A binder for this site on an archaeal N-acetylmuramoyl-L-alanine amidase faces a mixed surface. Aromatic and aliphatic groups lie among acidic and basic ones, largely on loops, so covering the oily parts risks stranding a charge away from water.

Target sequence: MEPLKKVKFIAVHHSQRKIDSVKRIKNLHIKIRGWEDIGYHYLIDKKGKIYFGRSEKFIGAHVFGYNKNSIGICLIGNFDEEKPTKKQIQTLIKFLKEKVRKFKIPIKNILGHREFLNVTKTCPGKFIDMEKIRRMLM

Starting 92-residue minibinder: MYLTKKELKEVKKEAKKLRKEFDEAVEKAEELGLPEKEAKIIRNAYLDALDDLNSLPDPKDKRRMLKYLRRVIEAVRNGNYKEVYKLLGEEN

Backbone model:
């Protein structure tokens, strides 16, 4: 796997499933699809627990054209159909503040998947308000 | 491990071909009785998988992903929807 050298963005995703798990996503990416590792660097479940995915030492497989300079974090859930839990948002904000300080990422570069060029319109879901999240980081 | 310009062009061509074959397979499955709700689930999951192919940086992973995408089409063509859901990660 190629090294991740510069982190300029953080990409926020959802798993797009109301009932899901880190185990299912790992099984899909690694065992079914045959990838070397899960595509996301981090995942947050509905209880607000954060999980390690692919090591930050390596580029992810989560945003076309931006894997070389981004960290990917996936919220477990389908946020086109449901709101994130308070614990998920609390953990996400804490995580984002830590990474912004660590990598000196401009807050404008904390993006939902839909905000990257030539990507699907809905990920991380309509109930994930990225403008509000960015405001909470200021 | 970057793809060459030629390798990227070849992957894009194959992905377009797979997308067309997939659309045709699901249309046929709908004619044979696949409910519209289930067809929508299968289409959405396959489109997500095609986007994931674009996101893969490693040529070996891209080749494995192309084989996987072809397996999904074959399962749809065979009417083996249990296998389709398993491959797409849409099991209940």

All structures and effects on binding here are presumably sensible estimates from a structure prediction model, and none has been measured.

At the start, the binder's L56, D61 and M65 lie against the target's W35, and its D52 and E90 form salt bridges with the target's R33 and R17, respectively. Each design edits the current lead, initially this starting binder, and is compared with it.

## Design 1: D58Y/M65E

What happens with D58Y/M65E, in a loop and helix 3? The pair is predicted to improve binding and becomes the current lead. D58 sits near the target's like-charged E36, whereas Y58 rests against target M1, E2 and I59 and hydrogen-bonds to E2's backbone. M65 only touches target R33 and W35; E65 adds a salt bridge to the former and a hydrogen bond to the latter. Better charge matching plausibly helps, though neither edit is isolated.

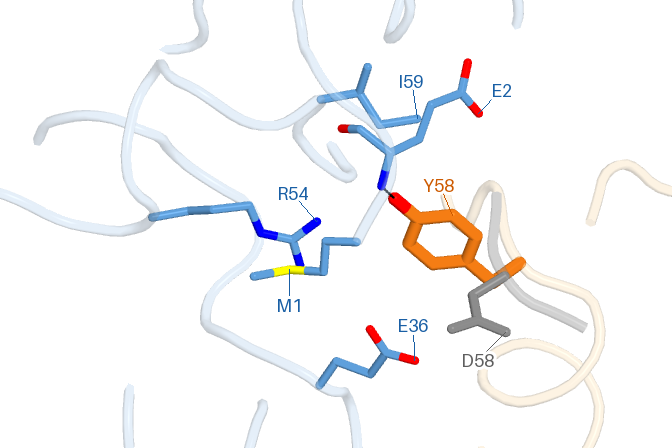
D58Y near target M1, E2, E36 and I59, with the old side chain gray, the new one orange and target residues blue. Dashes in these pictures mark polar contacts in a single prediction; a bond that most other predictions lack is treated as absent in the text.

## Design 2: S55F

How does S55F in helix 2 fare? It is predicted to boost binding and is carried forward. Serine touches target H62, while phenylalanine spreads across W35, A61, H62, V63 and F64, keeping the backbone hydrogen bond to target N67. The ring probably fills a largely hydrophobic hollow. Binder D52 also gains a salt bridge to target K121.

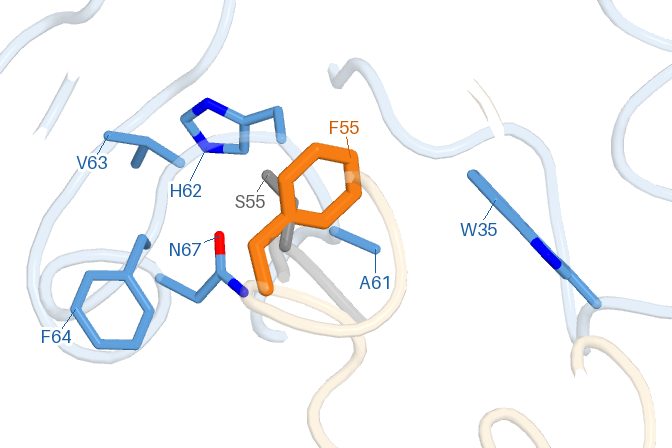
S55F among target W35, A61, H62, V63 and F64.

## Design 3: L56Q

What does the loop edit L56Q do? It is predicted to impair binding severely. Glutamine still meets target W35, but binder P57, Y58 and D61 lose contacts with target A61, I59 and W35, respectively. Leucine may seat the loop in a way a polar amide cannot.

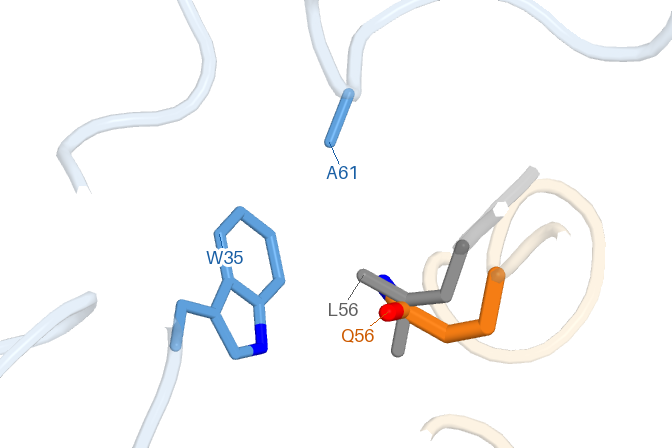
L56Q beside target W35 and A61.

## Design 4: D48E/L87Q

What follows from D48E/L87Q, in helices 2 and 4? This design is expected to be a stronger binder and takes over as the current lead. D48 only grazes target Q16, while the longer E48 reaches a salt bridge with target R17, which loses its hydrogen bond to binder G89's backbone. Either residue at 87 just brushes target L28 and I32. The bridge is a plausible cause, but the edits come together.

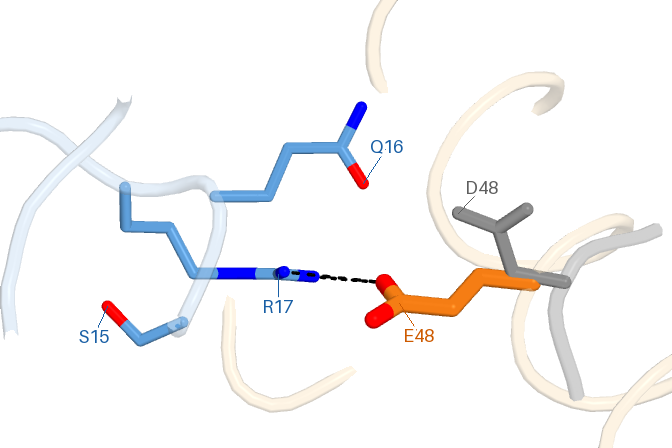
D48E near target S15, Q16 and R17.

## Design 5: L56Y

How does L56Y compare? It is expected to be a much weaker binder. Leucine rests on target W35, but with tyrosine the binder has no reliable placement. The ring may be too bulky here.

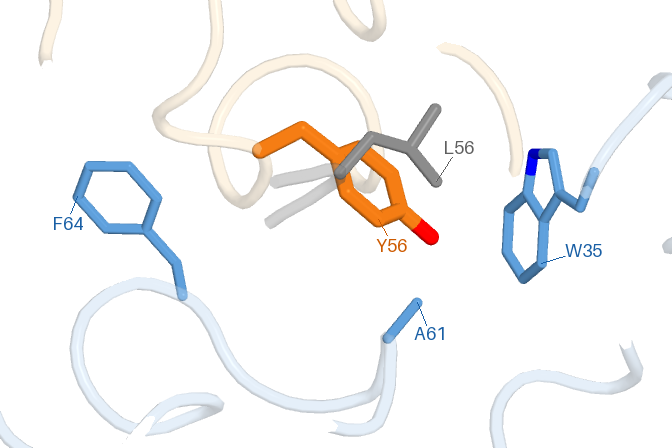
L56Y near target W35, A61 and F64.

## Design 6: L56M/K86L

And L56M/K86L? Together they are predicted to diminish binding sharply. The current lead's L56 lies on target W35 and its K86, in helix 4, skims target I32. The variant's position is too uncertain to assign contacts or blame.

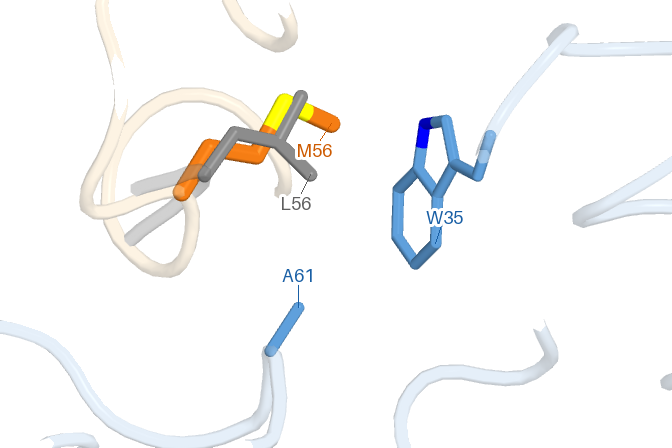
L56M beside target W35 and A61.

## Design 7: E48K/P57L

What comes of E48K/P57L? The pair is predicted to impair binding greatly, and no dependable complex emerges. Lysine puts a positive charge where E48 pairs with target R17, and leucine replaces a rigid loop proline lying against target I59 and A61. Either could be responsible.

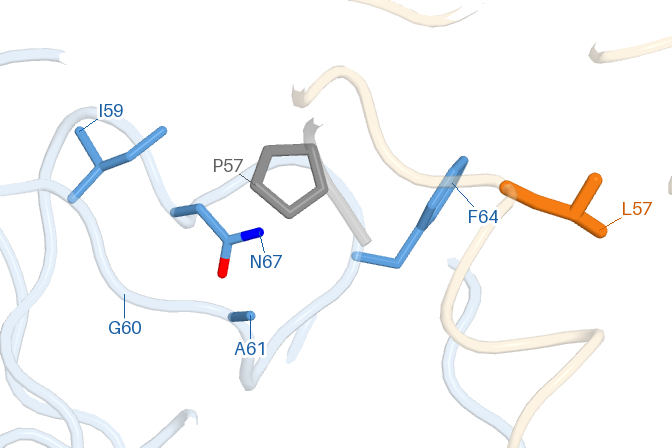
P57L laid onto the earlier design's pose, near target I59, A61 and F64.

## Design 8: Y58H/Q87V

Where does Y58H/Q87V lead? A far weaker binder is expected. Y58 covers target M1, E2, E36 and I59 and bonds to E2's backbone; the smaller histidine only grazes E36. Position 87 stays marginal, though binder R71 loses its hydrogen bond to target I32's backbone. Lost tyrosine contacts are a likely, unisolated cause.

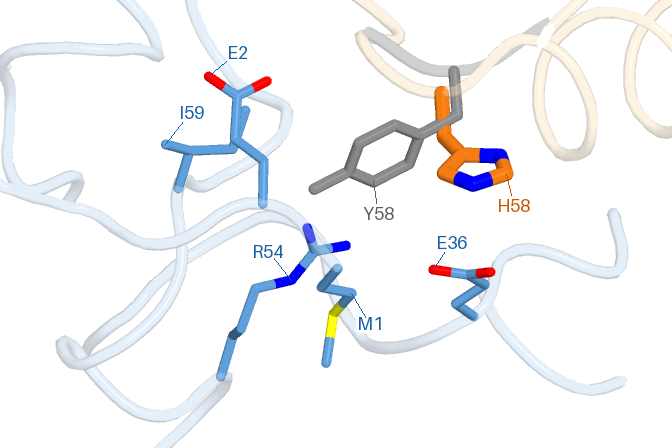
Y58H near target M1, E2, E36 and I59.

## Design 9: G89Q

What is the effect of G89Q in the terminal loop? Predicted binding is about the same, so the current lead stays. Glutamine keeps glycine's backbone hydrogen bond to target R24, leans on R24, L28 and I32, and bonds to target N27. These added contacts bring no evident gain.

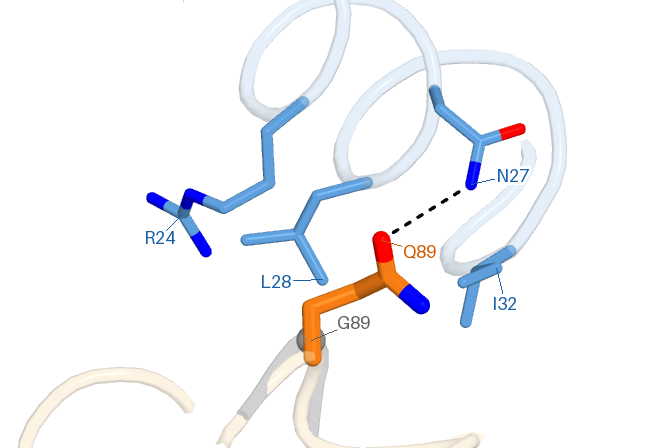
G89Q among target R24, N27, L28 and I32.

## Design 10: M1Q

What about M1Q at the binder's N-terminus? It is predicted to leave binding essentially unchanged and is not kept. Methionine hardly reaches target E2 and glutamine makes no lasting contact, so little seems at stake.

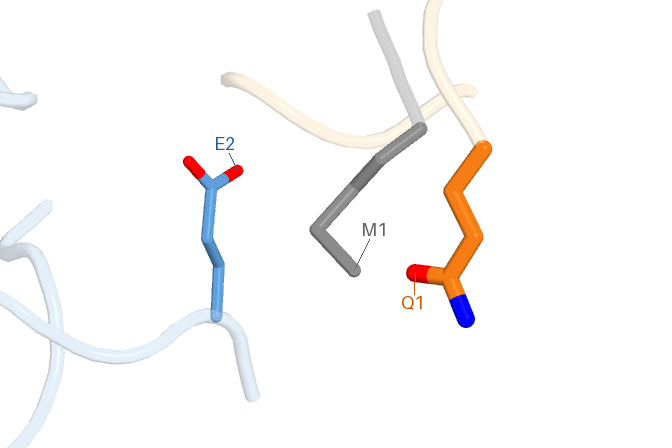
M1Q near target E2.

## Design 11: R64W

How does R64W in helix 3 turn out? It is predicted to diminish binding greatly. Both side chains lie against target G34, but only arginine hydrogen-bonds to its backbone. That bond may matter more than a broad ring surface.

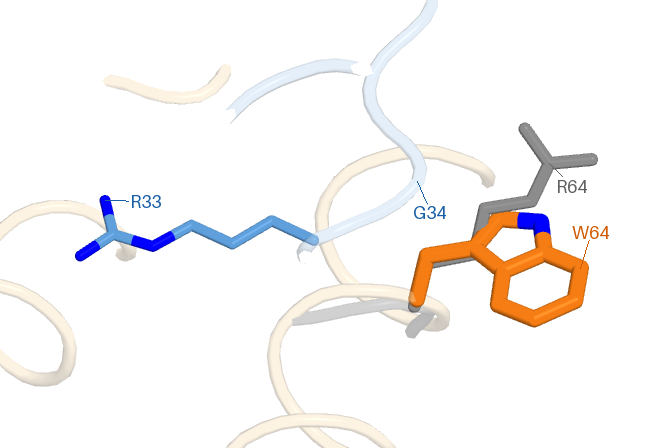
R64W beside target R33 and G34.

## Design 12: L56R/E90M

What results from L56R/E90M? This is expected to be a much weaker binder, with no trustworthy docking arrangement. Arginine brings charge to leucine's place on target W35, and methionine cannot form E90's salt bridge with target R17. Their effects cannot be separated.

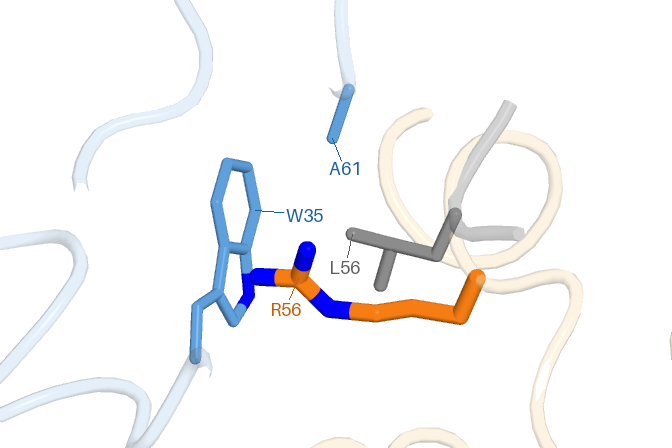
L56R laid onto the earlier design's pose, near target W35 and A61.

## Design 13: E65D/L88Y

What does E65D/L88Y bring? The edits are predicted to impair binding heavily, leaving the binder's position unresolved. Aspartate may be too short for E65's bonds to target R33 and W35. Alternatively, tyrosine may crowd helix 4, where L88 lightly touches target R17, R24 and L28.

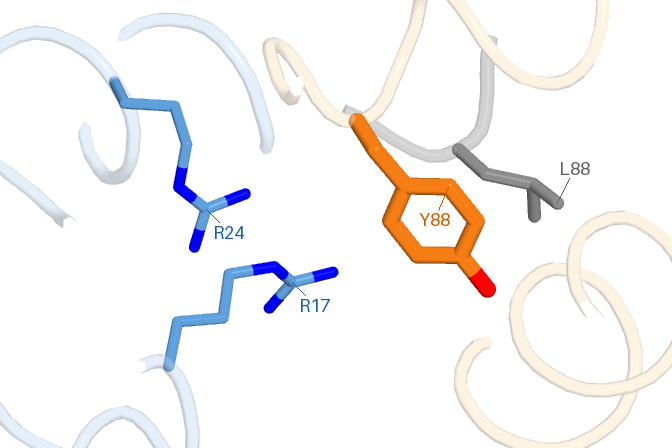
L88Y near target R17 and R24.

## Design 14: F55D

How does F55D perform? It is predicted to diminish binding. Aspartate gains a salt bridge to target K121 and a hydrogen bond to target F64's backbone, but of the surface phenylalanine covers, it rests only on H62. The polar bonds apparently do not repay that loss.

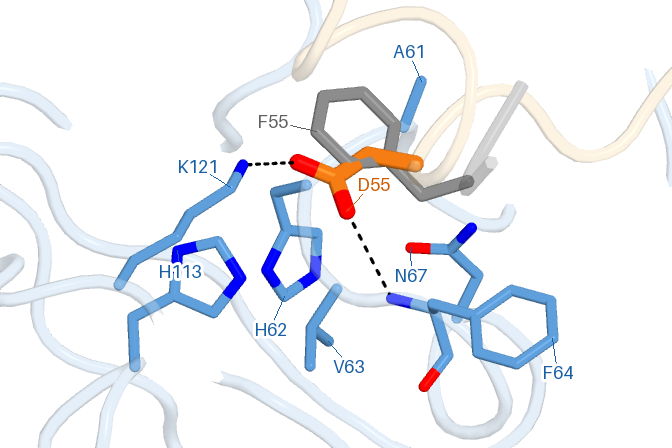
F55D near target H62, F64, N67 and K121.

## Design 15: F55H

And F55H? A weaker binder is expected. Histidine retains target A61, H62 and V63 and bonds to H62's backbone, but loses W35 and F64. A smaller, more polar ring seems to fill the hollow less well.

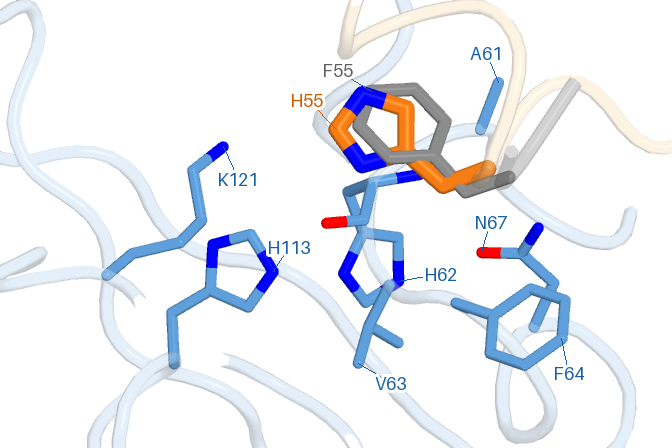
F55H among target A61, H62, V63 and F64.

## Design 16: F55S/E90Y

What happens with F55S/E90Y? The combination is predicted to impair binding. Serine gives up phenylalanine's hydrophobic contacts, keeping target H62 and N67. Y90 lies against target R17, which gains backbone hydrogen bonds from binder L88 and G89 but loses its salt bridges to binder E48 and E90. Both edits may contribute.

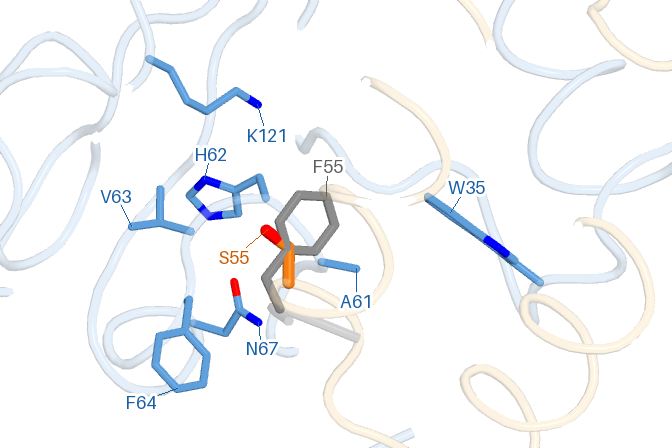
F55S near target W35, H62, F64 and N67.

## Design 17: F55D/G89D

How does F55D/G89D come out? It is predicted to diminish binding steeply. D55 again trades hydrophobic contact for a bridge to target K121, and binder D51 loses its own bridge there. D89 swaps glycine's backbone hydrogen bond to target R24 for a salt bridge. The predicted loss exceeds that of F55D alone, suggesting G89D adds a cost in this setting.

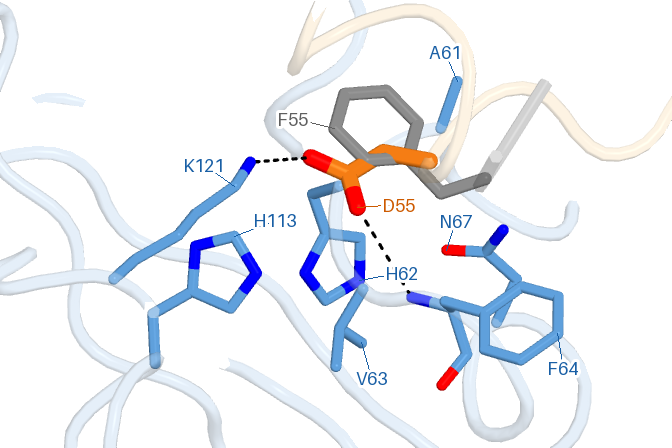
F55D near target H62, F64, N67 and K121.

## Design 18: E48P/Q87L

What is the outcome of E48P/Q87L? It is expected to be a far weaker binder. Proline gives up the salt bridge to target R17, only skims target Q16 and may distort helix 2. Position 87 remains peripheral, while hydrogen bonds from binder R71 to target I32 and binder G89 to target R24 disappear. Neither edit is isolated.

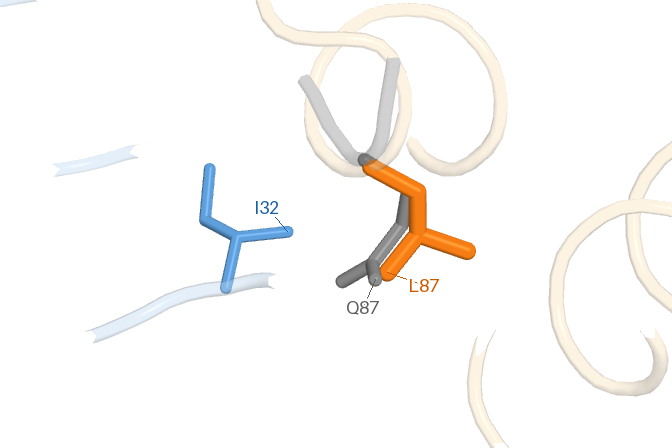
Q87L beside target I32.

## What this target wants

The best overall is design 4, carrying D48E/S55F/D58Y/M65E/L87Q. Its interface is confidently modelled, and it is expected to be a much stronger binder than the start.

Final sequence: MYLTKKELKEVKKEAKKLRKEFDEAVEKAEELGLPEKEAKIIRNAYLEALDDLNFLPYPKDKRRELKYLRRVIEAVRNGNYKEVYKQLGEEN

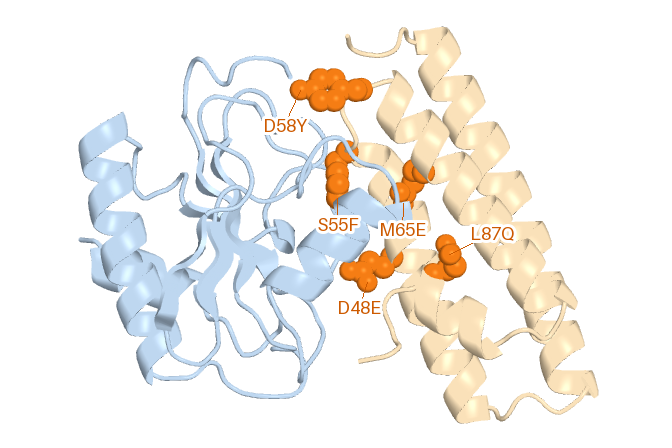
The whole final complex, with the target pale blue, the binder pale orange and side chains that differ from the start as orange spheres.

The predictions favor a hydrophobic center around target W35 and I59 through F64. Binder position 55 prefers phenylalanine to serine, aspartate or histidine, and 56 prefers leucine to glutamine or tyrosine. Proline at 57 and a large aromatic at 58 extend this surface, though their support comes from paired edits.

Around that center, the predictions favor polar groups with matching charge and reach. Binder R64 donates a hydrogen bond to target G34's backbone. The binder's acids meet the target's bases: E48 and E90 with R17, D52 and E65 with R33, and D51 with K121, although none is tested alone. Glutamine at binder position 1 or 89 makes little predicted difference.

The changes to avoid, by these predictions, are polar replacements in the center, bulky rings at 56 or 64, and new salt bridges bought at the expense of hydrophobic contact.